Target, large ribosomal subunit protein bL25 from Bacteria: MPEQINLKVKTRSEVGKKVNNLRKQGQIPAILYGNKMDPANLSVDYSTFEKVFKKAGESTLIDLEIDDQKPIKVLVQDYQINPVSDKFIHIDFQQINMTEKLHATVELKFIGEPPAVKEFGGVLITSIDNLEVECLPQDLVHQIEIDLSSLEKIDDSIHVADIKAPEGITILNTPDNVIVLIQAPRTDKDMAALEEKPDGELPSVVGTEGTEGIEGETAEKGEGGTEVKAETDKTKPEDKAEKK
Starting binder, a nanobody: QVQLVESGGGSVQAGGSLRLSCVASGDTSGIYELGWFRQAPGKEREGVAALNRELDETYYADSVKGRFTVSLDNAKNTVYLQMNSLKPEDTALYYCAAKLRRRFLPPGAPRGYYWGQGTQVTVSA

Folding the sequences together gives this model.
């Protein structure tokens, strides 16, 4: 039942600095690569790509039609985002060989209502919303469903190891990583106590992106600059709740 | 695997200049973007300037355009942020950030920015 997803693109001659003109015209520069082929420079319409990517993500094959020629099967292997505007700036397409295993990112779809939230007032925390997988292209799925009904009590969790991988799919993530968990509810009083502890709250696990969160406060000494004790960056509300 | 170390922060009066440095070390071969984010007290972290070394392109927030310049010394794996005509609203903790192409990440590794520890910039009126 998977819908066939099509995307029309054109080859481009613009390289280097000239590529910025494509972006001003509502185009995204892209590159296509694959086994046994030279990389191809492509251009794709921004609005069209946004719609396609919303459907396909990184785990659905796309029929890529280059210059009105026969479509080829590709995945969006990687993409680059302007860190200031959050707009796409470059797309990497990988040509898919239907006879070889590939690595892909598959989104998780959470289904069901966890009893721990409904009956005990717990808070559902999602740590991982996608998985890295290895499979043949024919076995690749758009999403993997995670049934939250098994989360019956506060502090229940689902780990990567608890997932039943679809047939033909090998999950590459570390098995003991937490996907979701149920935390005890916090009162306004508990939140106030946490705010009284200005220890440069952490973490990196909550934010718009970049969960590689190393919170650092740099005390610069001996540099040609100044010695400054910087305030810690603990703007993420979760992991900073370290016990006293 | 990738480590980023910032330096060059400090205090300066409005209108002054500072130059931040960030040295990338470790397995840097897959880094395609190096840049700077900042976080003022009580605000979200925001992108300030970045350089995409594969495309040879730079990006600047509107609030710093014309005043800040990002540059890269490939031989030293060091990205710089030259900050001129500083204003009190530029006061923030400045973070160096790096992004790697997916194929240089281990399978199952998180995709996102590698962050430095940050360096404080304070601009007094």
């Amino acid at each position: 039942m998977p819908e066939q997803i099509n995307l029309k693109v054109k080859t481009r001659s613009e390289v280097g600095k000239k590529v910025n003109n494509l972006r001003k015209q509502g185009q995204i520069p892209a590159i296509l690569y694959g086994n046994k082929m030279d990389p191809a420079n492509l251009s794709v319409d921004y609005s069209t790509f946004e719609k396609v990517f919303k459907k396909a993500g990184e785990s659905t094959l796309i029929d890529l039609e280059i210059d009105d020629q026969k479509p080829i099967k590709v995945l969006v292997q990687d993409y680059q985002i302007n860190p200031v505007s959050d707009k796409f700036i470059h797309i990497d397409f990988q040509q898919i060989n239907m006879t070889e295993k590939l690595h892909a990112t598959v989104e998780l779809k959470f289904i069901g209502e966890p009893p721990a939230v409904k009956e005990f007032g717990g808070v559902l925390i999602t740590s991982i919303d996608n998985l890295e997988v290895e499979c043949l292209p024919q076995d690749l799925v758009h999403q993997i469903e995670i049934d939250l009904s098994s989360l019956e009590k506060i502090d229940d969790s689902i780990h990567v190891a608890d997932i039943k991988a679809p047939e033909g799919i090998t999950i590459l993530n570390t098995p003991d990583n937490v996907i979701v968990l149920i935390q005890a509810p916090r009162t306004d009083k508990d939140m106030a106590a946490l705010e009284e502890k200005p220890d440069g709250e952490l973490p990196s696990v909550v934010g718009t992106e970049g969960t590689e969160g190393i919170e650092g406060e740099t005390a610069e000494k001996g540099e040609g600059g100044t010695e400054v004790k910087a305030e810690t960056d603990k703007t993420k509300p979760e992991d900073k709740a370290e016990k006293k | 695997q990738v480590q980023l170390v910032e330096s060059g922060g400090g205090s300066v009066q409005a209108g002054g200049s500072l130059r931040l440095s960030c040295v990338a070390s470790g397995d840097t071969s897959g880094i395609y973007e190096l840049g700077w984010f900042r976080q003022a007290p009580g605000k979200e972290r925001e992108g300030v300037a970045a350089l995409n070394r594969e495309l040879d392109e730079t990006y600047y927030a509107d609030s710093v355009k014309g005043r800040f310049t990002v540059s890269l010394d490939n031989a030293k794996n060091t990205v710089y942020l030259q900050m001129n005509s500083l204003k009190p609203e530029d006061t923030a903790l400045y973070y160096c950030a790096a992004k790697l192409r997916r194929r240089f990440l281990p399978p199952g590794a998180p995709r996102g920015y590698y962050w430095g520890q940050g360096t404080q910039v304070t601009v007094s009126a």

bL25 is a protein of the large ribosomal subunit, where it binds 5S ribosomal RNA. Every structure and every outcome described here is computed; none has been measured. Residues are numbered sequentially along each chain, so the nanobody numbers do not follow an antibody scheme.

The site on the target is mixed. Its strands offer Asp78, Tyr79, Gln80, Ile89, Asp92 and Thr105. Nearby loops add Glu58, Asn82 and Pro83, and a helix supplies the positive Lys17 and Arg23. Acidic patches therefore sit beside a small greasy area around Pro83 and Ile89.

The starting nanobody meets this surface with all three CDRs. In CDR1 and CDR2, Glu33, Ala50 and Tyr59 lie against target Pro83, Asn52 hydrogen-bonds to Gln80, and Glu57 forms a salt bridge with Arg23. In CDR3, Arg101, Arg102 and Arg111 pair with target acids. Each design below alters the best design so far.

Trial 1: Tyr59→Met + Arg111→Tyr

This design changes Tyr59 in CDR2 to Met and Arg111 in CDR3 to Tyr. It scores below the starting design, which stays the best so far. Before the changes, Tyr59 packs against target Asn82, Pro83 and Ile89, while Arg111 forms a salt bridge with Glu58. The model finds no dependable placement for the altered design, so its new contacts can't be read. A likely factor is that Tyr111 has no charge to offer Glu58, but the two changes can't be separated.

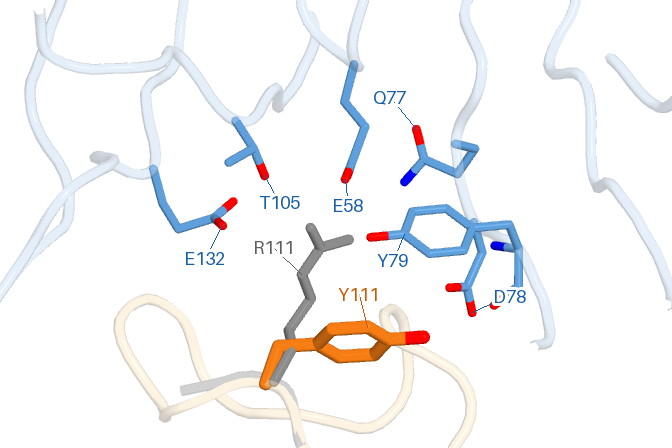
Arg111→Tyr laid onto the earlier design's pose, with the old side chain gray, the new one orange and target residues blue, including Glu58, Asp78 and Tyr79. Dashes in these pictures mark polar contacts in a single prediction; only those that persist from model to model count as bonds in the text.

Trial 2: Tyr59→Ile + Gly108→Arg

Here Tyr59 becomes Ile, and Gly108 in CDR3 becomes Arg. The pair is predicted to be strongly damaging, so the starting design remains the best. Tyr59 again gives up its place on Asn82, Pro83 and Ile89. Gly108 has only light contact with target Glu132, Leu172 and Asn173. No trustworthy pose emerges for the new design. Ile is greasy but lacks the aromatic ring of Tyr, and Arg is far bulkier than Gly; either could contribute, and this design does not say which matters more.

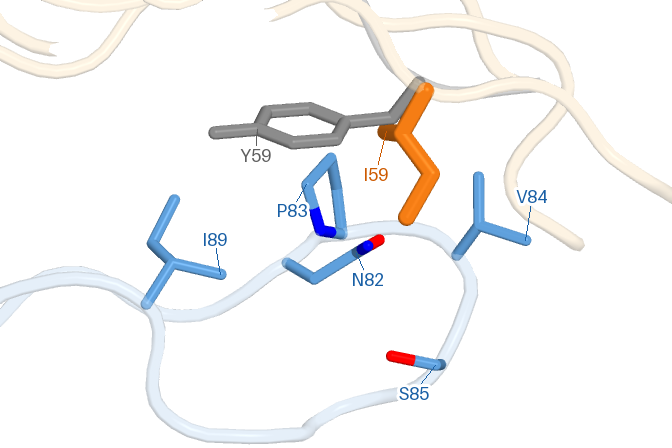
Tyr59→Ile laid onto the earlier design's pose, near target Asn82, Pro83 and Ile89.

Trial 3: Leu55→Ile + Arg102→Lys

This design changes Leu55 in CDR2 to Ile and Arg102 in CDR3 to Lys. Both changes together are predicted to be tolerated, scoring about level with the best design so far, which is kept. Arg102 starts with salt bridges to Glu58 and Glu132, a hydrogen bond to Thr105 and a side-chain hydrogen bond to the backbone of Gln77. Lys102 keeps both salt bridges and the Thr105 bond but loses the link to Gln77. Leu55 packs on His90, whereas Ile55 only grazes Arg23 and Ile89. The pose also shifts, and Arg111 comes to rest on Tyr79. The retained positive charge probably helps explain the small effect.

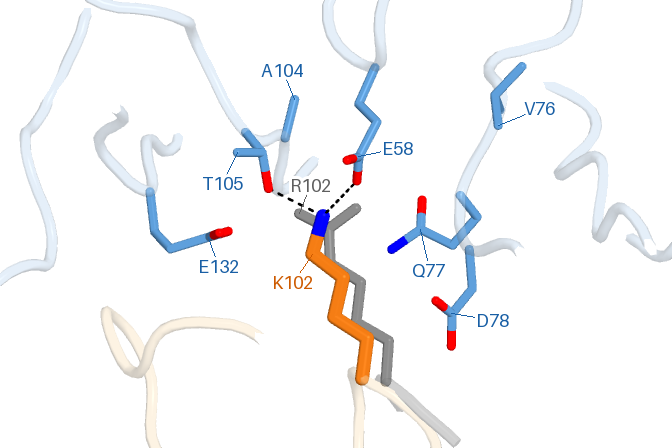
Arg102→Lys in CDR3, near target Glu58, Asp78, Thr105 and Glu132.

Trial 4: Tyr59→Lys

Tyr59 is changed to Lys, with nothing else altered. The result is a poorer predicted binder, and the starting design is retained. Tyr59 lies on Asn82, Pro83 and Ile89, a largely uncharged patch with the positive Arg23 not far away. The model can't settle on a pose with Lys59. A plausible reason is that a charged, non-aromatic chain is a weak substitute for Tyr against Pro83 and Ile89.

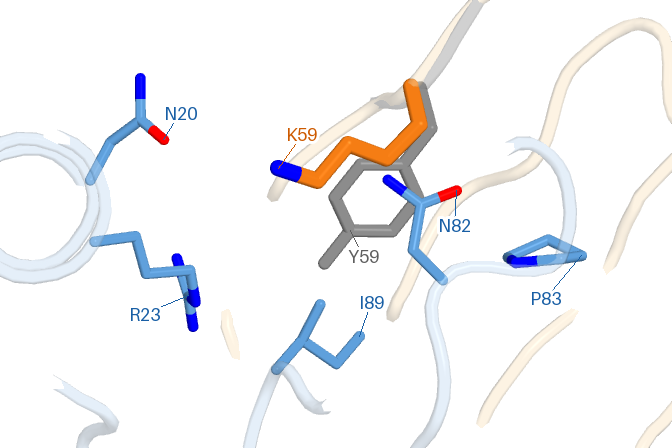
Tyr59→Lys laid onto the earlier design's pose, near target Arg23, Asn82, Pro83 and Ile89.

Trial 5: Phe104→Tyr + Tyr113→Trp

Two aromatic residues of CDR3 are exchanged for other aromatics: Phe104 becomes Tyr and Tyr113 becomes Trp. The design scores above the starting one and becomes the best so far, carrying both changes forward. Position 104 has no steady contact with the target before or after. Tyr113 only skims Pro83, while Trp113 packs against it. The pose moves too, and Arg101 gains a salt bridge with Asp78. Trp's larger aromatic surface may favor the contact with Pro83, though the gain can't be assigned to either change alone.

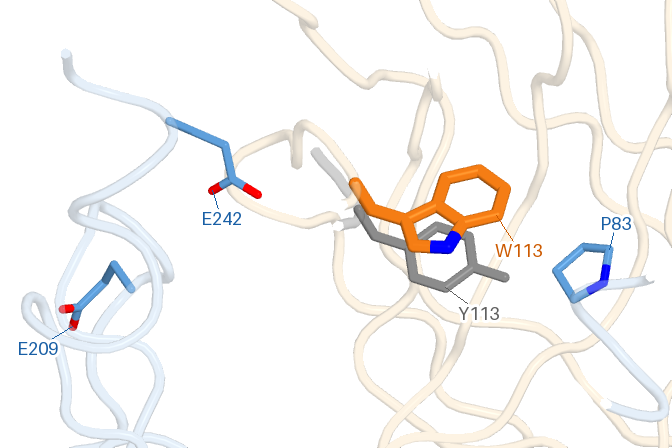
Tyr113→Trp in CDR3, near target Pro83.

Trial 6: Lys99→Glu

Lys99, in CDR3, is changed to Glu, reversing its charge. This is predicted to be advantageous, and the change joins the best design so far. Neither Lys99 nor Glu99 holds a steady contact with the target, so any benefit must be indirect. In the shifted pose, Arg111 gains a hydrogen bond to Tyr79, while Asp56 loses its salt bridge with Lys17. These contacts don't clearly account for the improvement.

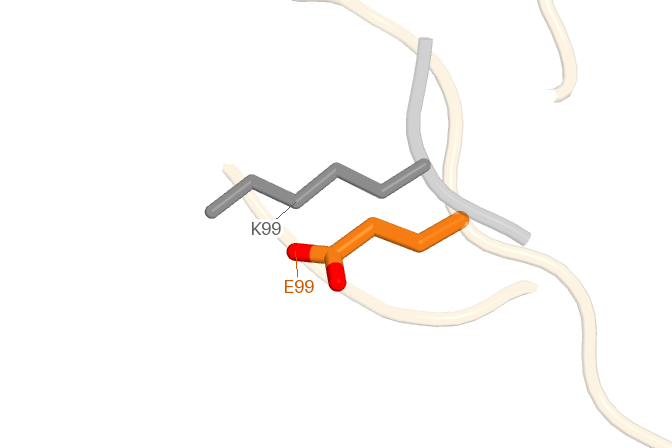
Lys99→Glu in CDR3, with no target residue close enough to be drawn.

Trial 7: Glu57→Asn + Arg111→Leu

This design changes Glu57 in CDR2 to Asn and Arg111 in CDR3 to Leu. It falls far below the best design so far, which is unchanged. In that design, Glu57 pairs with target Arg23. Arg111 forms salt bridges with Glu58 and Asp78, and also packs on and hydrogen-bonds to Tyr79. With both residues replaced, no reliable pose is found. Each change removes a charge that faces an opposite charge on the target, which probably hurts, but their shares of the loss are unknown.

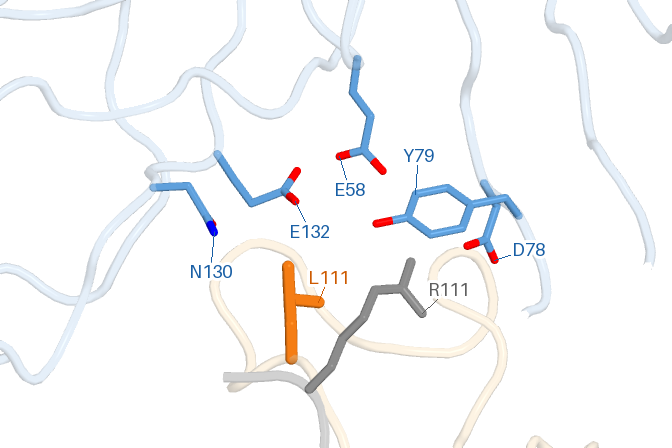
Arg111→Leu in CDR3, near target Glu58, Asp78 and Tyr79.

Trial 8: Asn52→Asp

Asn52, in CDR2, becomes Asp, a residue of similar size that carries a negative charge. The change is predicted to be severely damaging, and the best design so far stands. Asn52 makes a hydrogen bond to Gln80 on a target strand. For Asp52 the model offers no pose worth reading. Since Gln80 is neutral, it can't repay the added charge as a positive partner would, which may be why so small a change costs so much.

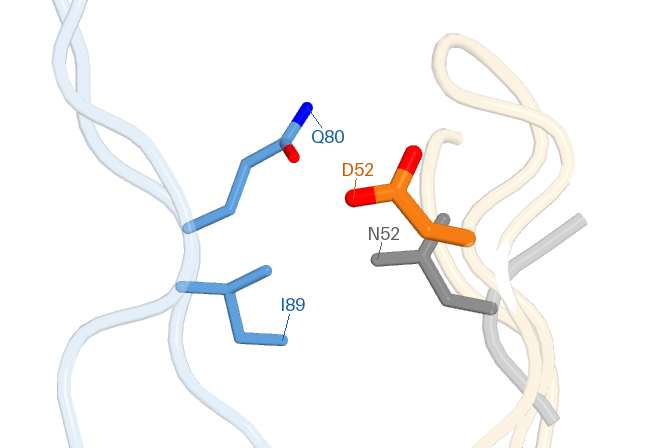
Asn52→Asp in CDR2, near target Gln80 and Ile89.

Trial 9: Ala50→Met

Ala50, also in CDR2, is changed to the much longer Met. The design is a far poorer predicted binder, so Ala50 is kept. That small side chain sits directly against Pro83, and the model can't place the Met50 version with any confidence. Both residues are nonpolar, so size is the likelier problem: the extra bulk may not fit where Ala does.

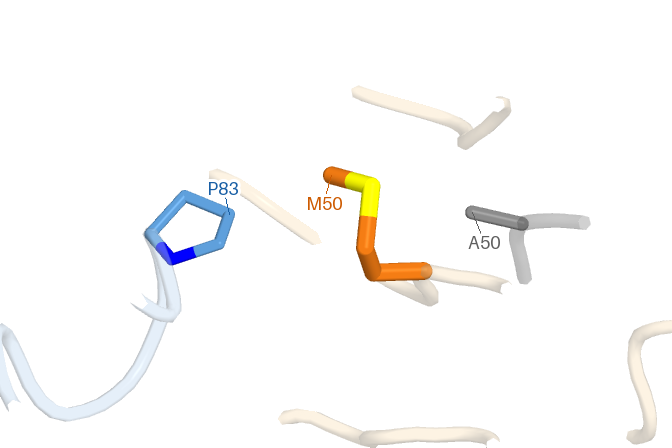
Ala50→Met in CDR2, near target Pro83.

Trial 10: Arg102→Gly

Arg102 is changed to Gly, which removes the side chain altogether. This scores below the best design so far, which again stays in place. Arg102 has a salt bridge with Glu58 and packs on Thr105; Gly102 keeps only a hydrogen bond from its own backbone to Asp78. The pose rearranges. Arg101 takes up a salt bridge with Glu58 but gives up the one with Asp92, and Gly108 loses its backbone-to-backbone hydrogen bond with Asp129. The neighboring Arg seems to replace part of the lost charge, but not all that was there.

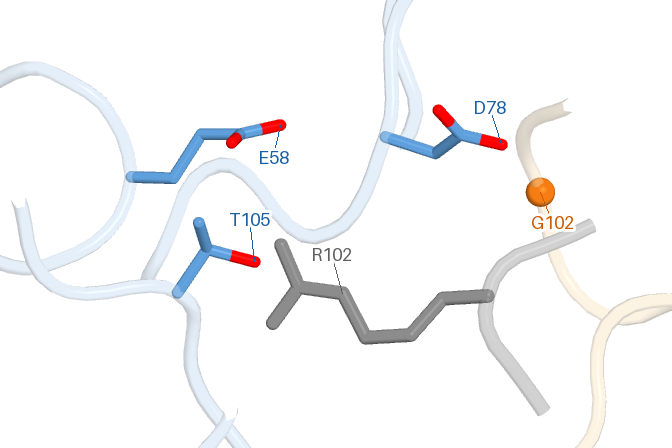
Arg102→Gly in CDR3, near target Glu58, Asp78 and Thr105.

Trial 11: Glu33→Met + Trp113→Asn

This design changes Glu33 in CDR1 to Met and Trp113 in CDR3 to Asn. It is a better predicted binder than the best design so far and takes its place, with both changes carried forward. Glu33 and Met33 both pack on Pro83. Trp113 packs there as well, but Asn113 has no steady contact, and in the shifted pose Leu55 leaves Ile89. The design thus improves despite losing contacts. Uncharged Met may simply suit Pro83 better than Glu does, but the pair was tried only together.

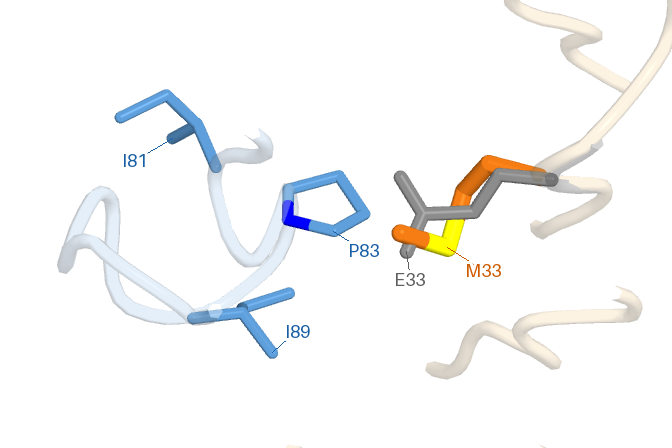
Glu33→Met in CDR1, with the old binder laid onto the new pose, near target Ile81, Pro83 and Ile89.

Trial 12: Tyr114→Phe

Tyr114, near the end of CDR3, becomes Phe, losing only its hydroxyl group. The outcome is essentially neutral, and the best design so far is kept. Neither side chain holds a steady contact with the target, although the pose moves somewhat. With the aromatic ring preserved and no contact at stake, a small effect is unsurprising.

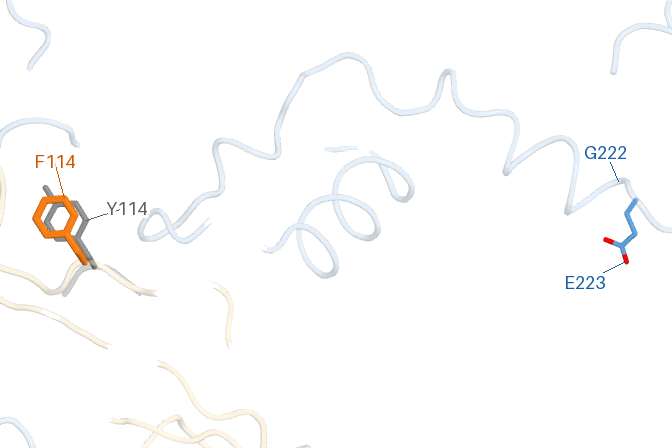
Tyr114→Phe in CDR3, near target Gly222 and Glu223.

Trial 13: Glu57→Tyr

Glu57 is changed to Tyr, this time on its own. The design scores far below the best so far and is not carried forward. Glu57 forms a salt bridge with target Arg23; Tyr57 still packs on Arg23 but has no negative charge to pair with it. The pose shifts, and Asp56 settles against Lys17. Losing the charge pairing is the likely cause, and the new packing does not make up for it.

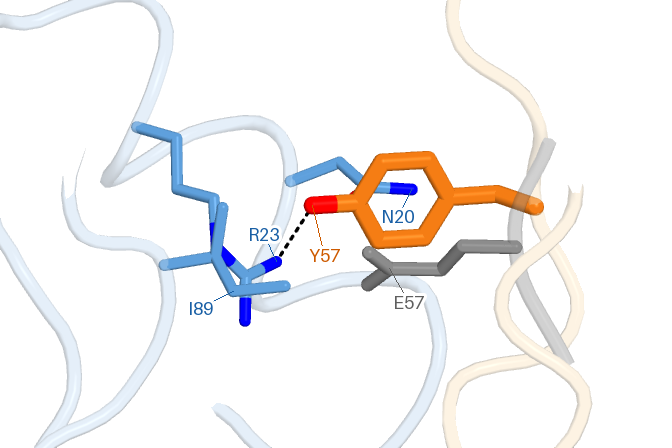
Glu57→Tyr in CDR2, near target Asn20, Arg23 and Ile89.

Trial 14: Met33→Ser + Arg101→Pro

Met33 in CDR1 becomes Ser, and Arg101 in CDR3 becomes Pro. Together they are predicted to be highly damaging, leaving the best design as it was. Ser33 still packs on Pro83. Arg101 has salt bridges with Asp78 and Asp92, while Pro101 has only a faint touch on Asp78. Tyr32 gains a side-chain hydrogen bond to the backbone of Ile81, and Arg102 packs on Thr105, yet neither rescues the design. The lost positive charge at 101 is a reasonable suspect, but the change at 33 can't be ruled out.

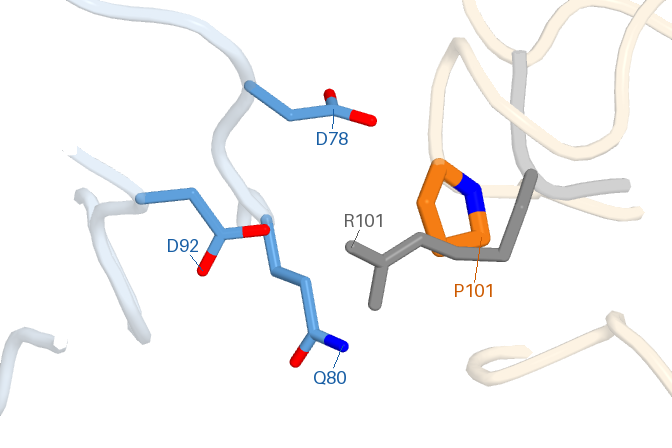
Arg101→Pro in CDR3, near target Asp78, Gln80 and Asp92.

The best design overall

The best design is the one reached in trial 11. It differs from the start by Glu33→Met, Lys99→Glu, Phe104→Tyr and Tyr113→Asn, and is predicted to bind far better than the start.

Best design: QVQLVESGGGSVQAGGSLRLSCVASGDTSGIYMLGWFRQAPGKEREGVAALNRELDETYYADSVKGRFTVSLDNAKNTVYLQMNSLKPEDTALYYCAAELRRRYLPPGAPRGNYWGQGTQVTVSA

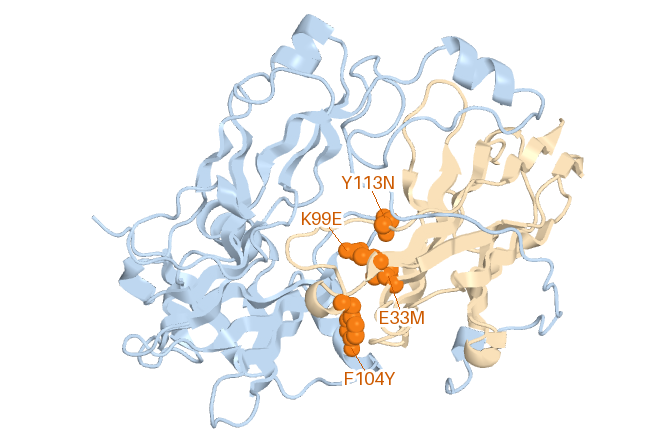
The whole complex, target pale blue and binder pale orange, with the side chains that differ from the start as orange spheres.

What this target wants from a binder

The predictions favor positive side chains in CDR3 facing the target's acids. Arg101 pairs with Asp78 and Asp92, Arg102 with Glu58, and Arg111 with both Glu58 and Asp78. At 102, Lys is tolerated alongside a second change, while Gly alone is worse. Uncharged replacements at 101 and 111 also did badly, though always beside another change.

In CDR2, the predictions favor a negative residue at 57 to meet Arg23, the neutral Asn52 beside Gln80, and a small Ala50 against Pro83. They also favor Tyr59 on the patch of Asn82, Pro83, Val84 and Ile89; Lys alone is worse there, and Met and Ile failed in pairs. In CDR1, Met33 looks suitable against Pro83, with the doubt that it was never tested alone.

The backbone of Gly108 and Ala109 also hydrogen-bonds to the loop at Asp129 and Asn130, so bulk at 108 is a risk, though Arg was tried there only in a pair. Positions without steady contacts, such as 99, can still shift the prediction for reasons the contacts don't show. Above all, avoid adding charge at 52, adding bulk at 50 or removing the negative charge at 57.